Scientist: The target is a bacterial flavodoxin, with this sequence: MKIAVISYSLTGNNEVLAKGVAGALPAEHIRLTEDKRRTNATIFGDVVLGRTPKVRPGPESMAPYDLVIFVGPVWMGTAAFPFRAYFRRLKKEAKRYAYISLSGGSLGSNTKLSANLKKQTGRAPEAVVDLHIADLLPQDPKPTTKDIGAYRVSEETARRLTGTVVGKLREKVLKEA

The starting minibinder is: MSELEEQAREILNNLDEFAAAMPELLEFMPPDEFKENLSEAVEEALEDGDEDFFRRMRRWRRR

Here is the predicted structure of the unmutated complex.
Amino acid sequence: MKIAVISYSLTGNNEVLAKGVAGALPAEHIRLTEDKRRTNATIFGDVVLGRTPKVRPGPESMAPYDLVIFVGPVWMGTAAFPFRAYFRRLKKEAKRYAYISLSGGSLGSNTKLSANLKKQTGRAPEAVVDLHIADLLPQDPKPTTKDIGAYRVSEETARRLTGTVVGKLREKVLKEA
Amino acid sequence: MSELEEQAREILNNLDEFAAAMPELLEFMPPDEFKENLSEAVEEALEDGDEDFFRRMRRWRRR
């Protein structure tokens, strides 16, 4: 079985997690990029208007793989919009997939993420792992939005999160028991 | 005033109406934050000459 980890990252946290997960499975790591830098305004505009950003590589890069594991942020309760071209391709050419996110978590769990993914791809993800930066910071006092935005995952924390993610993937997706 | 500048001004003068029309998104942010983000998105789209942004906003408004 050929596995790809397809990542998109704003601050680098999801990139570090994606690299760790790809190395541990193992899987090929495909990093998505855009021509223009993201701002809060461009994120908001794309989400409100339902736009599909252009990304490199394009969704044809999924062709060799049986299982695709997306790793990226959550934008306003849904998967990051740079993945939309890939999700649209999955609706036409069914592949197994999962979604992994290290998101801010300031508004709590992303409870609509799985349903939104099903709507976009035509089938439920085999797993959703919704990790929150807010949960990685000291809780007394509670972290602010500024603390969450400044967070950069350490090597030690990345290894721990990778272990958690890979364990869940092996249980729920790879069925290695 | 260009066509895009006129369209941008119209959106910026009607932020309350847009916030009220998108209740699903207000689940994720308060109305004041919604309006601030929309204002910034409009200004950035105008600066970039993003005609697609304004075309989509017009279609959305007609609903």

All structures and outcomes here are computed predictions, untested by experiment.

The first round makes the binder replacements M22L+E27W, in a loop and helix 2. What happens?

Colleague: The starting design has no reliable placement on the target, so neither old residue has assignable contacts. The variant is predicted to bind worse, and its placement is also uncertain.

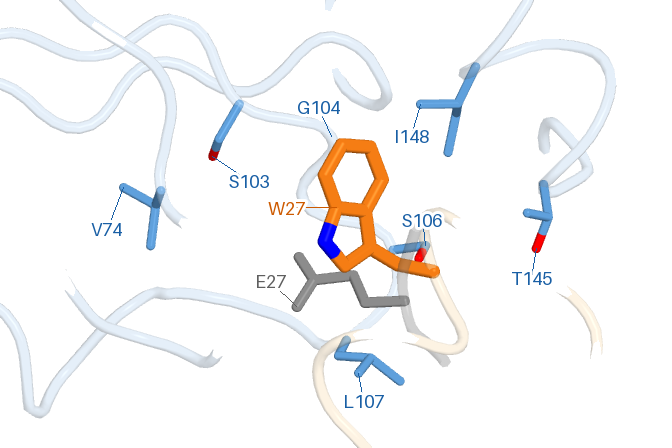
Binder replacement E27W, old side chain gray and new orange, is overlaid near target Val74, Leu107 and Ile148 in blue. Dashes in these pictures mark polar contacts in a single prediction; only those that persist from model to model count as bonds in the text.

Scientist: Back on the starting design, what about E40Q+F53H, in helices 3 and 4?

Colleague: Predicted affinity decreases. The pair removes a charge and makes a ring more polar, but no dependable interface emerges to explain the result.

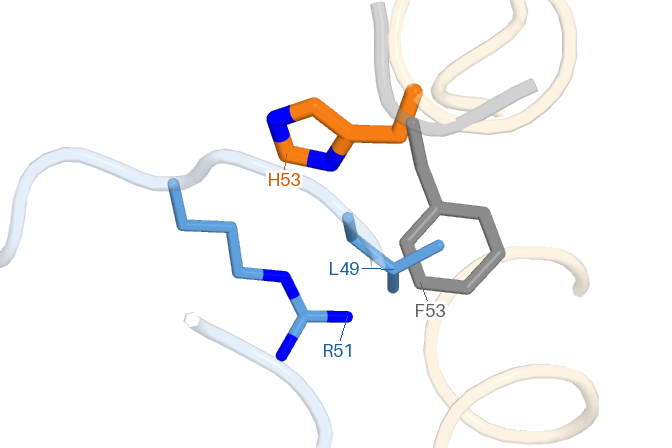
An overlay shows binder replacement F53H with target Leu49 and Arg51.

Scientist: And D50S+R56K, removing a loop charge and exchanging basic residues in helix 4?

Colleague: That is predicted to impair binding. Where the binder sits remains unresolved.

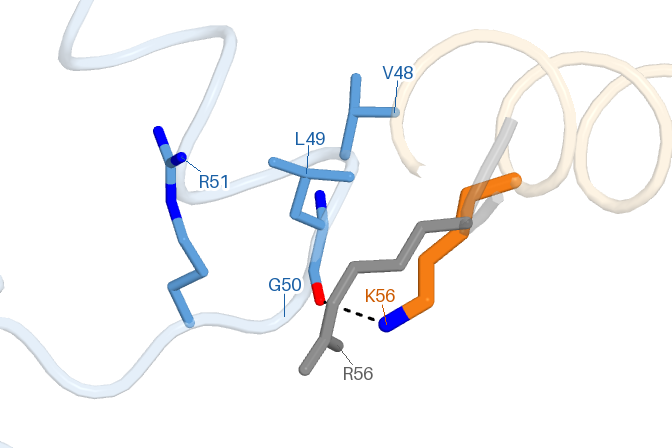
Binder replacement R56K appears with target Val48, Leu49, Gly50 and Arg51.

Scientist: L38A+E44D shortens two side chains in helix 3. How does it fare?

Colleague: It is inferior to the start by the score, with no trustworthy contacts to say why.

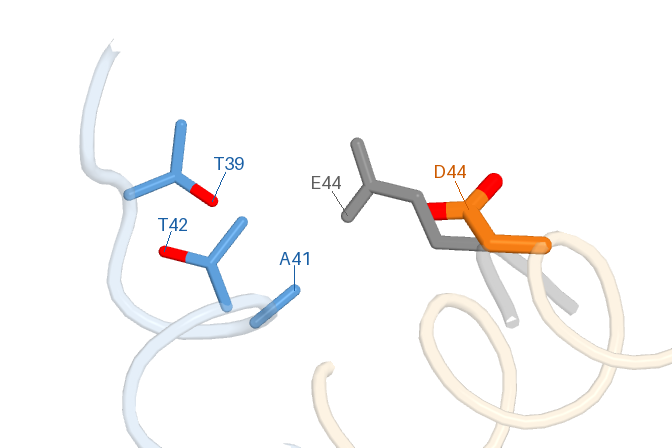
Binder replacement E44D is shown with target Thr39, Ala41 and Thr42.

Scientist: What if the histidine is paired with a nonpolar residue in helix 3, as E44V+F53H?

Colleague: This is predicted to be damaging, and placement stays uncertain. Both pairs containing F53H fall behind, but neither isolates it.

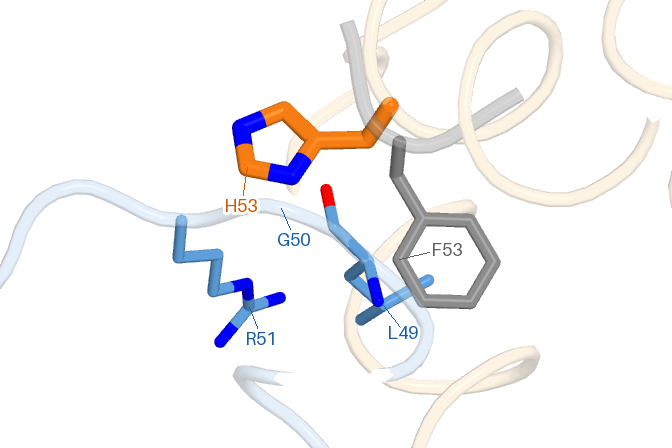
Binder replacement F53H is overlaid near target Leu49, Gly50 and Arg51.

Scientist: How about E27N+R56L, taking a charge from each of helices 2 and 4?

Colleague: It is predicted to bind worse, again without a clear binding mode to interpret.

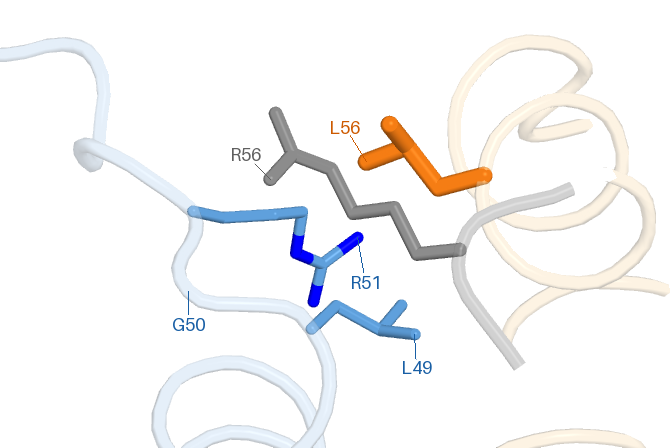
Binder replacement R56L is drawn with target Leu49, Gly50 and Arg51.

Scientist: And A41I+D52Q, adding bulk to helix 3 and neutralizing an acid in helix 4?

Colleague: Predicted affinity decreases, and the complex is too uncertain to suggest a cause. The start remains the best design so far.

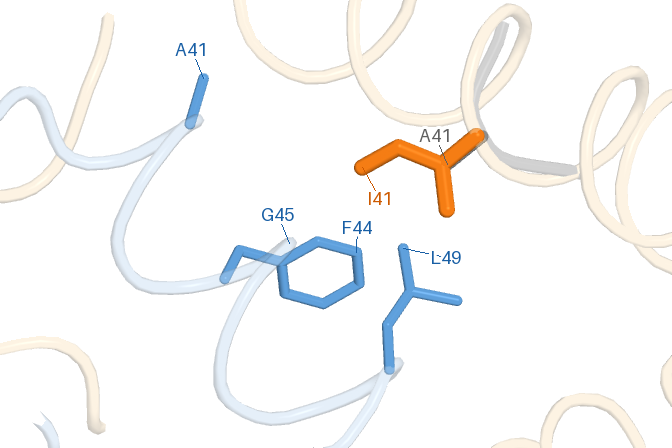
An overlay shows binder replacement A41I with target Ala41, Phe44, Gly45 and Leu49.

Scientist: L25I+F28Y changes a side chain's branching and adds a ring hydroxyl, both in helix 2. What follows?

Colleague: The pair is predicted to improve binding and is carried forward. The binder now has a credible position, with its Ile25 against target Val48 and its Tyr28 on target Met76 and Gly77. Isoleucine plausibly suits the nonpolar valine, while glycine leaves room for a ring to lie against the loop. Either replacement, or both, could be responsible.

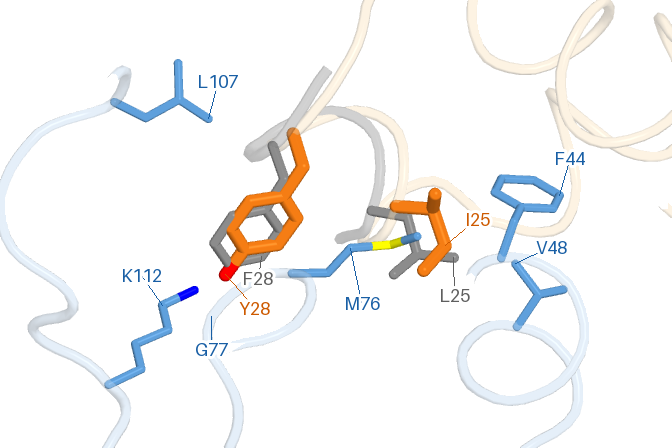
Binder replacements L25I+F28Y appear with target Phe44, Val48, Met76, Gly77 and Leu107.

Scientist: Building on that, what does M22R+N37S do?

Colleague: Binder Met22, in a loop, rests on target Val48, and binder Asn37, in helix 3, on target Phe44. The variant is predicted to bind far worse. It loses its reliable placement, so contacts cannot show which change matters.

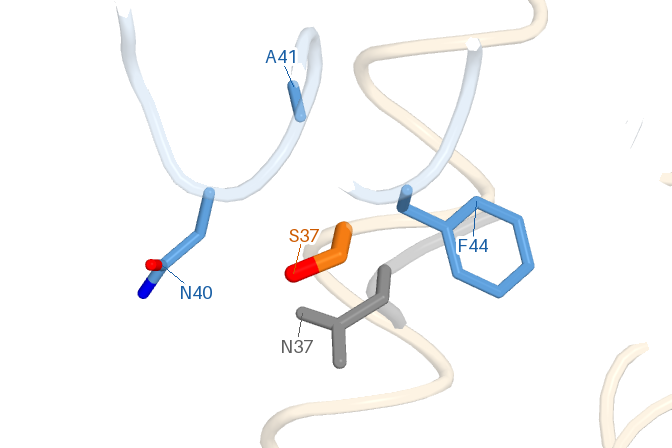
Binder replacement N37S is shown with target Asn40, Ala41 and Phe44.

Scientist: What about E40D+A41R, in helix 3?

Colleague: Binder Glu40 grazes target Ala41, while the binder's own Ala41 brushes target Ala41, Phe44 and Gly45. The pair is predicted to impair binding. Binder Asp40 still makes little contact, and Arg41 lies against target Ala41 and Gly45. However, binder Arg41 and Arg56 are now both near target Arg51, suggesting repulsion between positive charges. Binder Phe53 loses contact with that arginine, and binder Glu44 trades its hydrogen bond to target Thr39 for a salt bridge with target Lys36.

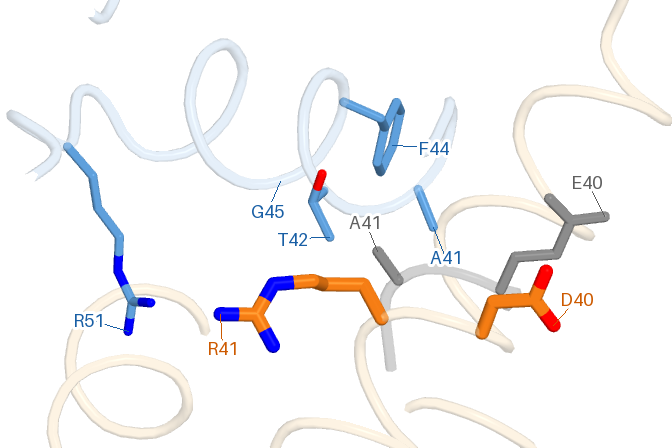
Binder replacements E40D+A41R are drawn with target Ala41, Phe44, Gly45 and Arg51.

Scientist: And M22R+E40A?

Colleague: In the best design so far, Met22 meets target Val48 and Glu40 skims target Ala41. This round is predicted to be advantageous, and both replacements stay. Binder Arg22 hydrogen-bonds to the backbone of target Val48, Ala40 hardly touches target Ala41, and binder Trp60 now reaches target Val48 and Leu49. The hydrogen bond may help anchor the loop, although M22R with N37S was predicted to bind far worse, so the accompanying change matters.

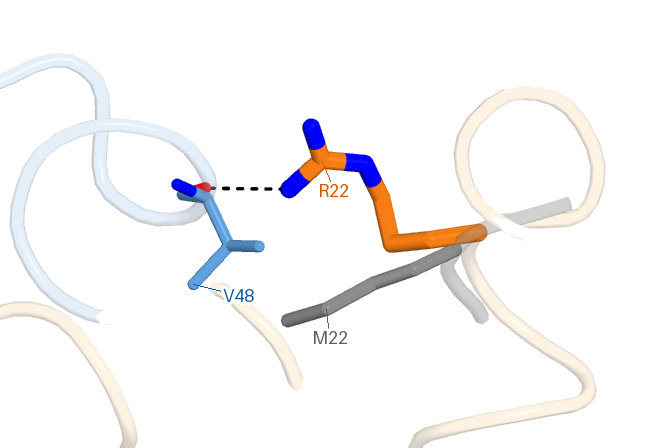
Binder replacement M22R appears with target Val48.

Scientist: From there, how does I25V+R56L fare?

Colleague: Binder Ile25 touches target Val48 and Met76. Binder Arg56 lies along target Leu49 and Arg51 and hydrogen-bonds to that leucine's backbone. Predicted affinity decreases sharply, and the binder's position becomes uncertain. Valine has less reach and a leucine side chain cannot donate a hydrogen bond, so either loss could contribute.

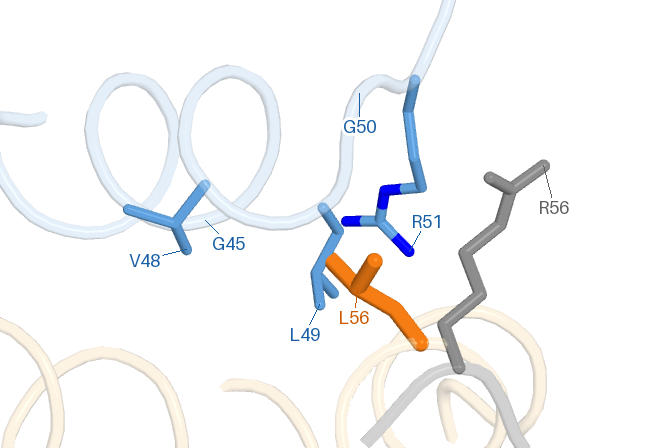
Binder replacement R56L is overlaid near target Gly45, Val48, Leu49 and Arg51.

Scientist: What of E27M+D52L, exchanging two acids for nonpolar residues?

Colleague: Binder Glu27 forms a salt bridge with target Lys112, and binder Asp52 with target Arg51. The pair is predicted to be very damaging. No dependable arrangement remains, perhaps because neither new side chain can pair with those positive charges.

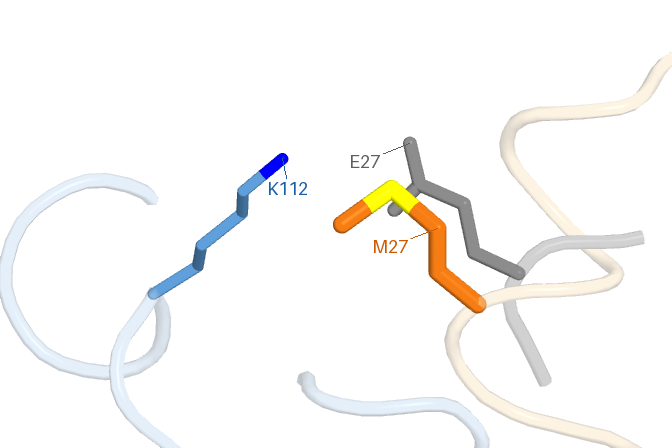
Binder replacement E27M is shown with target Lys112.

Scientist: And M29I+F34A, in a loop and helix 3?

Colleague: Both old residues contact target Phe44, and binder Met29 also reaches target Met76. The variant is far inferior by the score. Both new residues still touch Phe44, but Ile29 misses Met76. Binder Tyr28 leaves target Leu107 and binder Glu44 loses its bond to target Thr39, though binder Asn37 gains contact with target Asn40. Thinner hydrophobic packing is a likely cause.

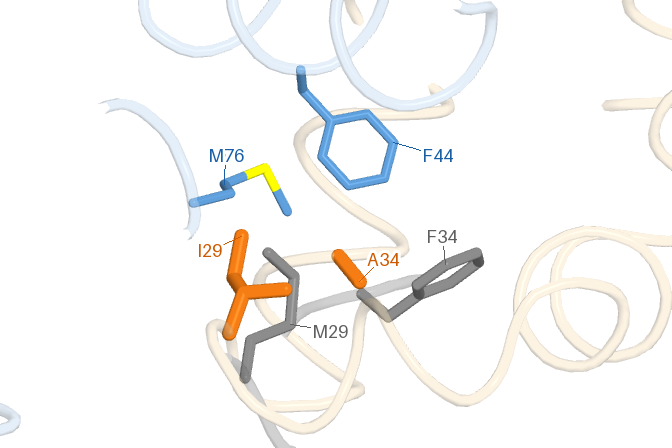
Binder replacements M29I+F34A are drawn with target Phe44 and Met76.

Scientist: Y28L+F34W removes one ring and enlarges another. What is the result?

Colleague: Binder Tyr28 covers target Met76, Gly77 and Leu107, while binder Phe34 meets target Phe44. The variant is predicted to bind much worse and cannot be placed reliably. Leucine may cover the loops poorly, or tryptophan may crowd its neighbors, but this round cannot separate the two.

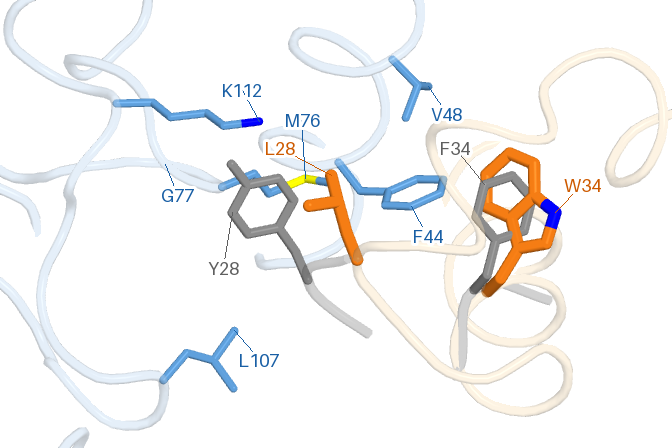
Binder replacements Y28L+F34W appear with target Phe44, Val48, Met76, Gly77 and Leu107.

Scientist: How about N37S+W60L, in helices 3 and 4?

Colleague: Binder Asn37 sits against target Phe44, and binder Trp60 against target Val48 and Leu49. Predicted affinity increases greatly, and both replacements are kept. Ser37 retains the Phe44 contact, while Leu60 only brushes Val48 and Leu49. Binder Arg22 and Phe34 gain packing against target Val48, and binder Glu44 against target Thr42. Meanwhile, binder Ile25 leaves target Met76, and binder Arg56 loses its hydrogen bond to target Leu49. Smaller side chains may let the binder settle differently, though the contacts don't fully explain so large a gain. N37S also belonged to an unfavorable pair earlier, so it is no guarantee on its own.

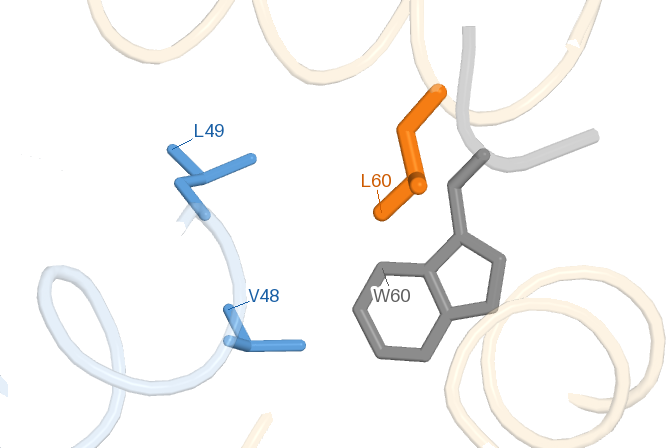
Binder replacement W60L is shown with target Val48 and Leu49.

Scientist: Which design is best overall?

Colleague: The one carrying M22R+L25I+F28Y+N37S+E40A+W60L, which has a confidently modelled interface and is predicted to bind far better than the start: MSELEEQAREILNNLDEFAAARPEILEYMPPDEFKESLSAAVEEALEDGDEDFFRRMRRLRRR

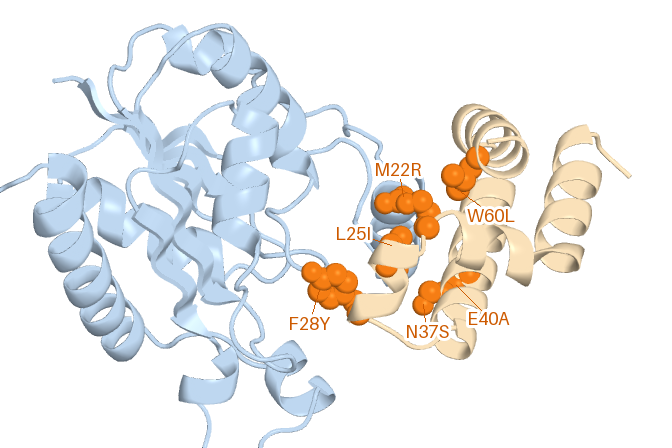
The whole complex shows the target in pale blue and the binder in pale orange, with side chains that differ from the start as orange spheres.

Scientist: What does this target want from a binder?

Colleague: The predictions favor nonpolar cover for the target's helical Phe44, Val48 and Leu49. Binder Met29, Phe34 and Leu38 gather around Phe44, joined by the small Ser37. Binder Ile25 and Phe34 meet Val48, while binder Phe53, Arg56 and Met57 meet Leu49. A tyrosine at binder position 28 extends that cover to target Met76, Gly77 and Leu107.

They also favor complementary polar groups: acids at binder position 27 for target Lys112 and at 50 and 52 for target Arg51, binder Glu44 for target Thr39, and binder Arg22 for the backbone of target Val47 and Val48. Binder positions 40 and 60 appear to need little contact.

The predictions argue against adding positive charge near target Arg51, making the salt-bridging acids or binder Arg56 nonpolar, or trimming the hydrophobic cluster at binder positions 25, 28, 29 and 34. Since every round changes two residues, each single-position preference remains an inference.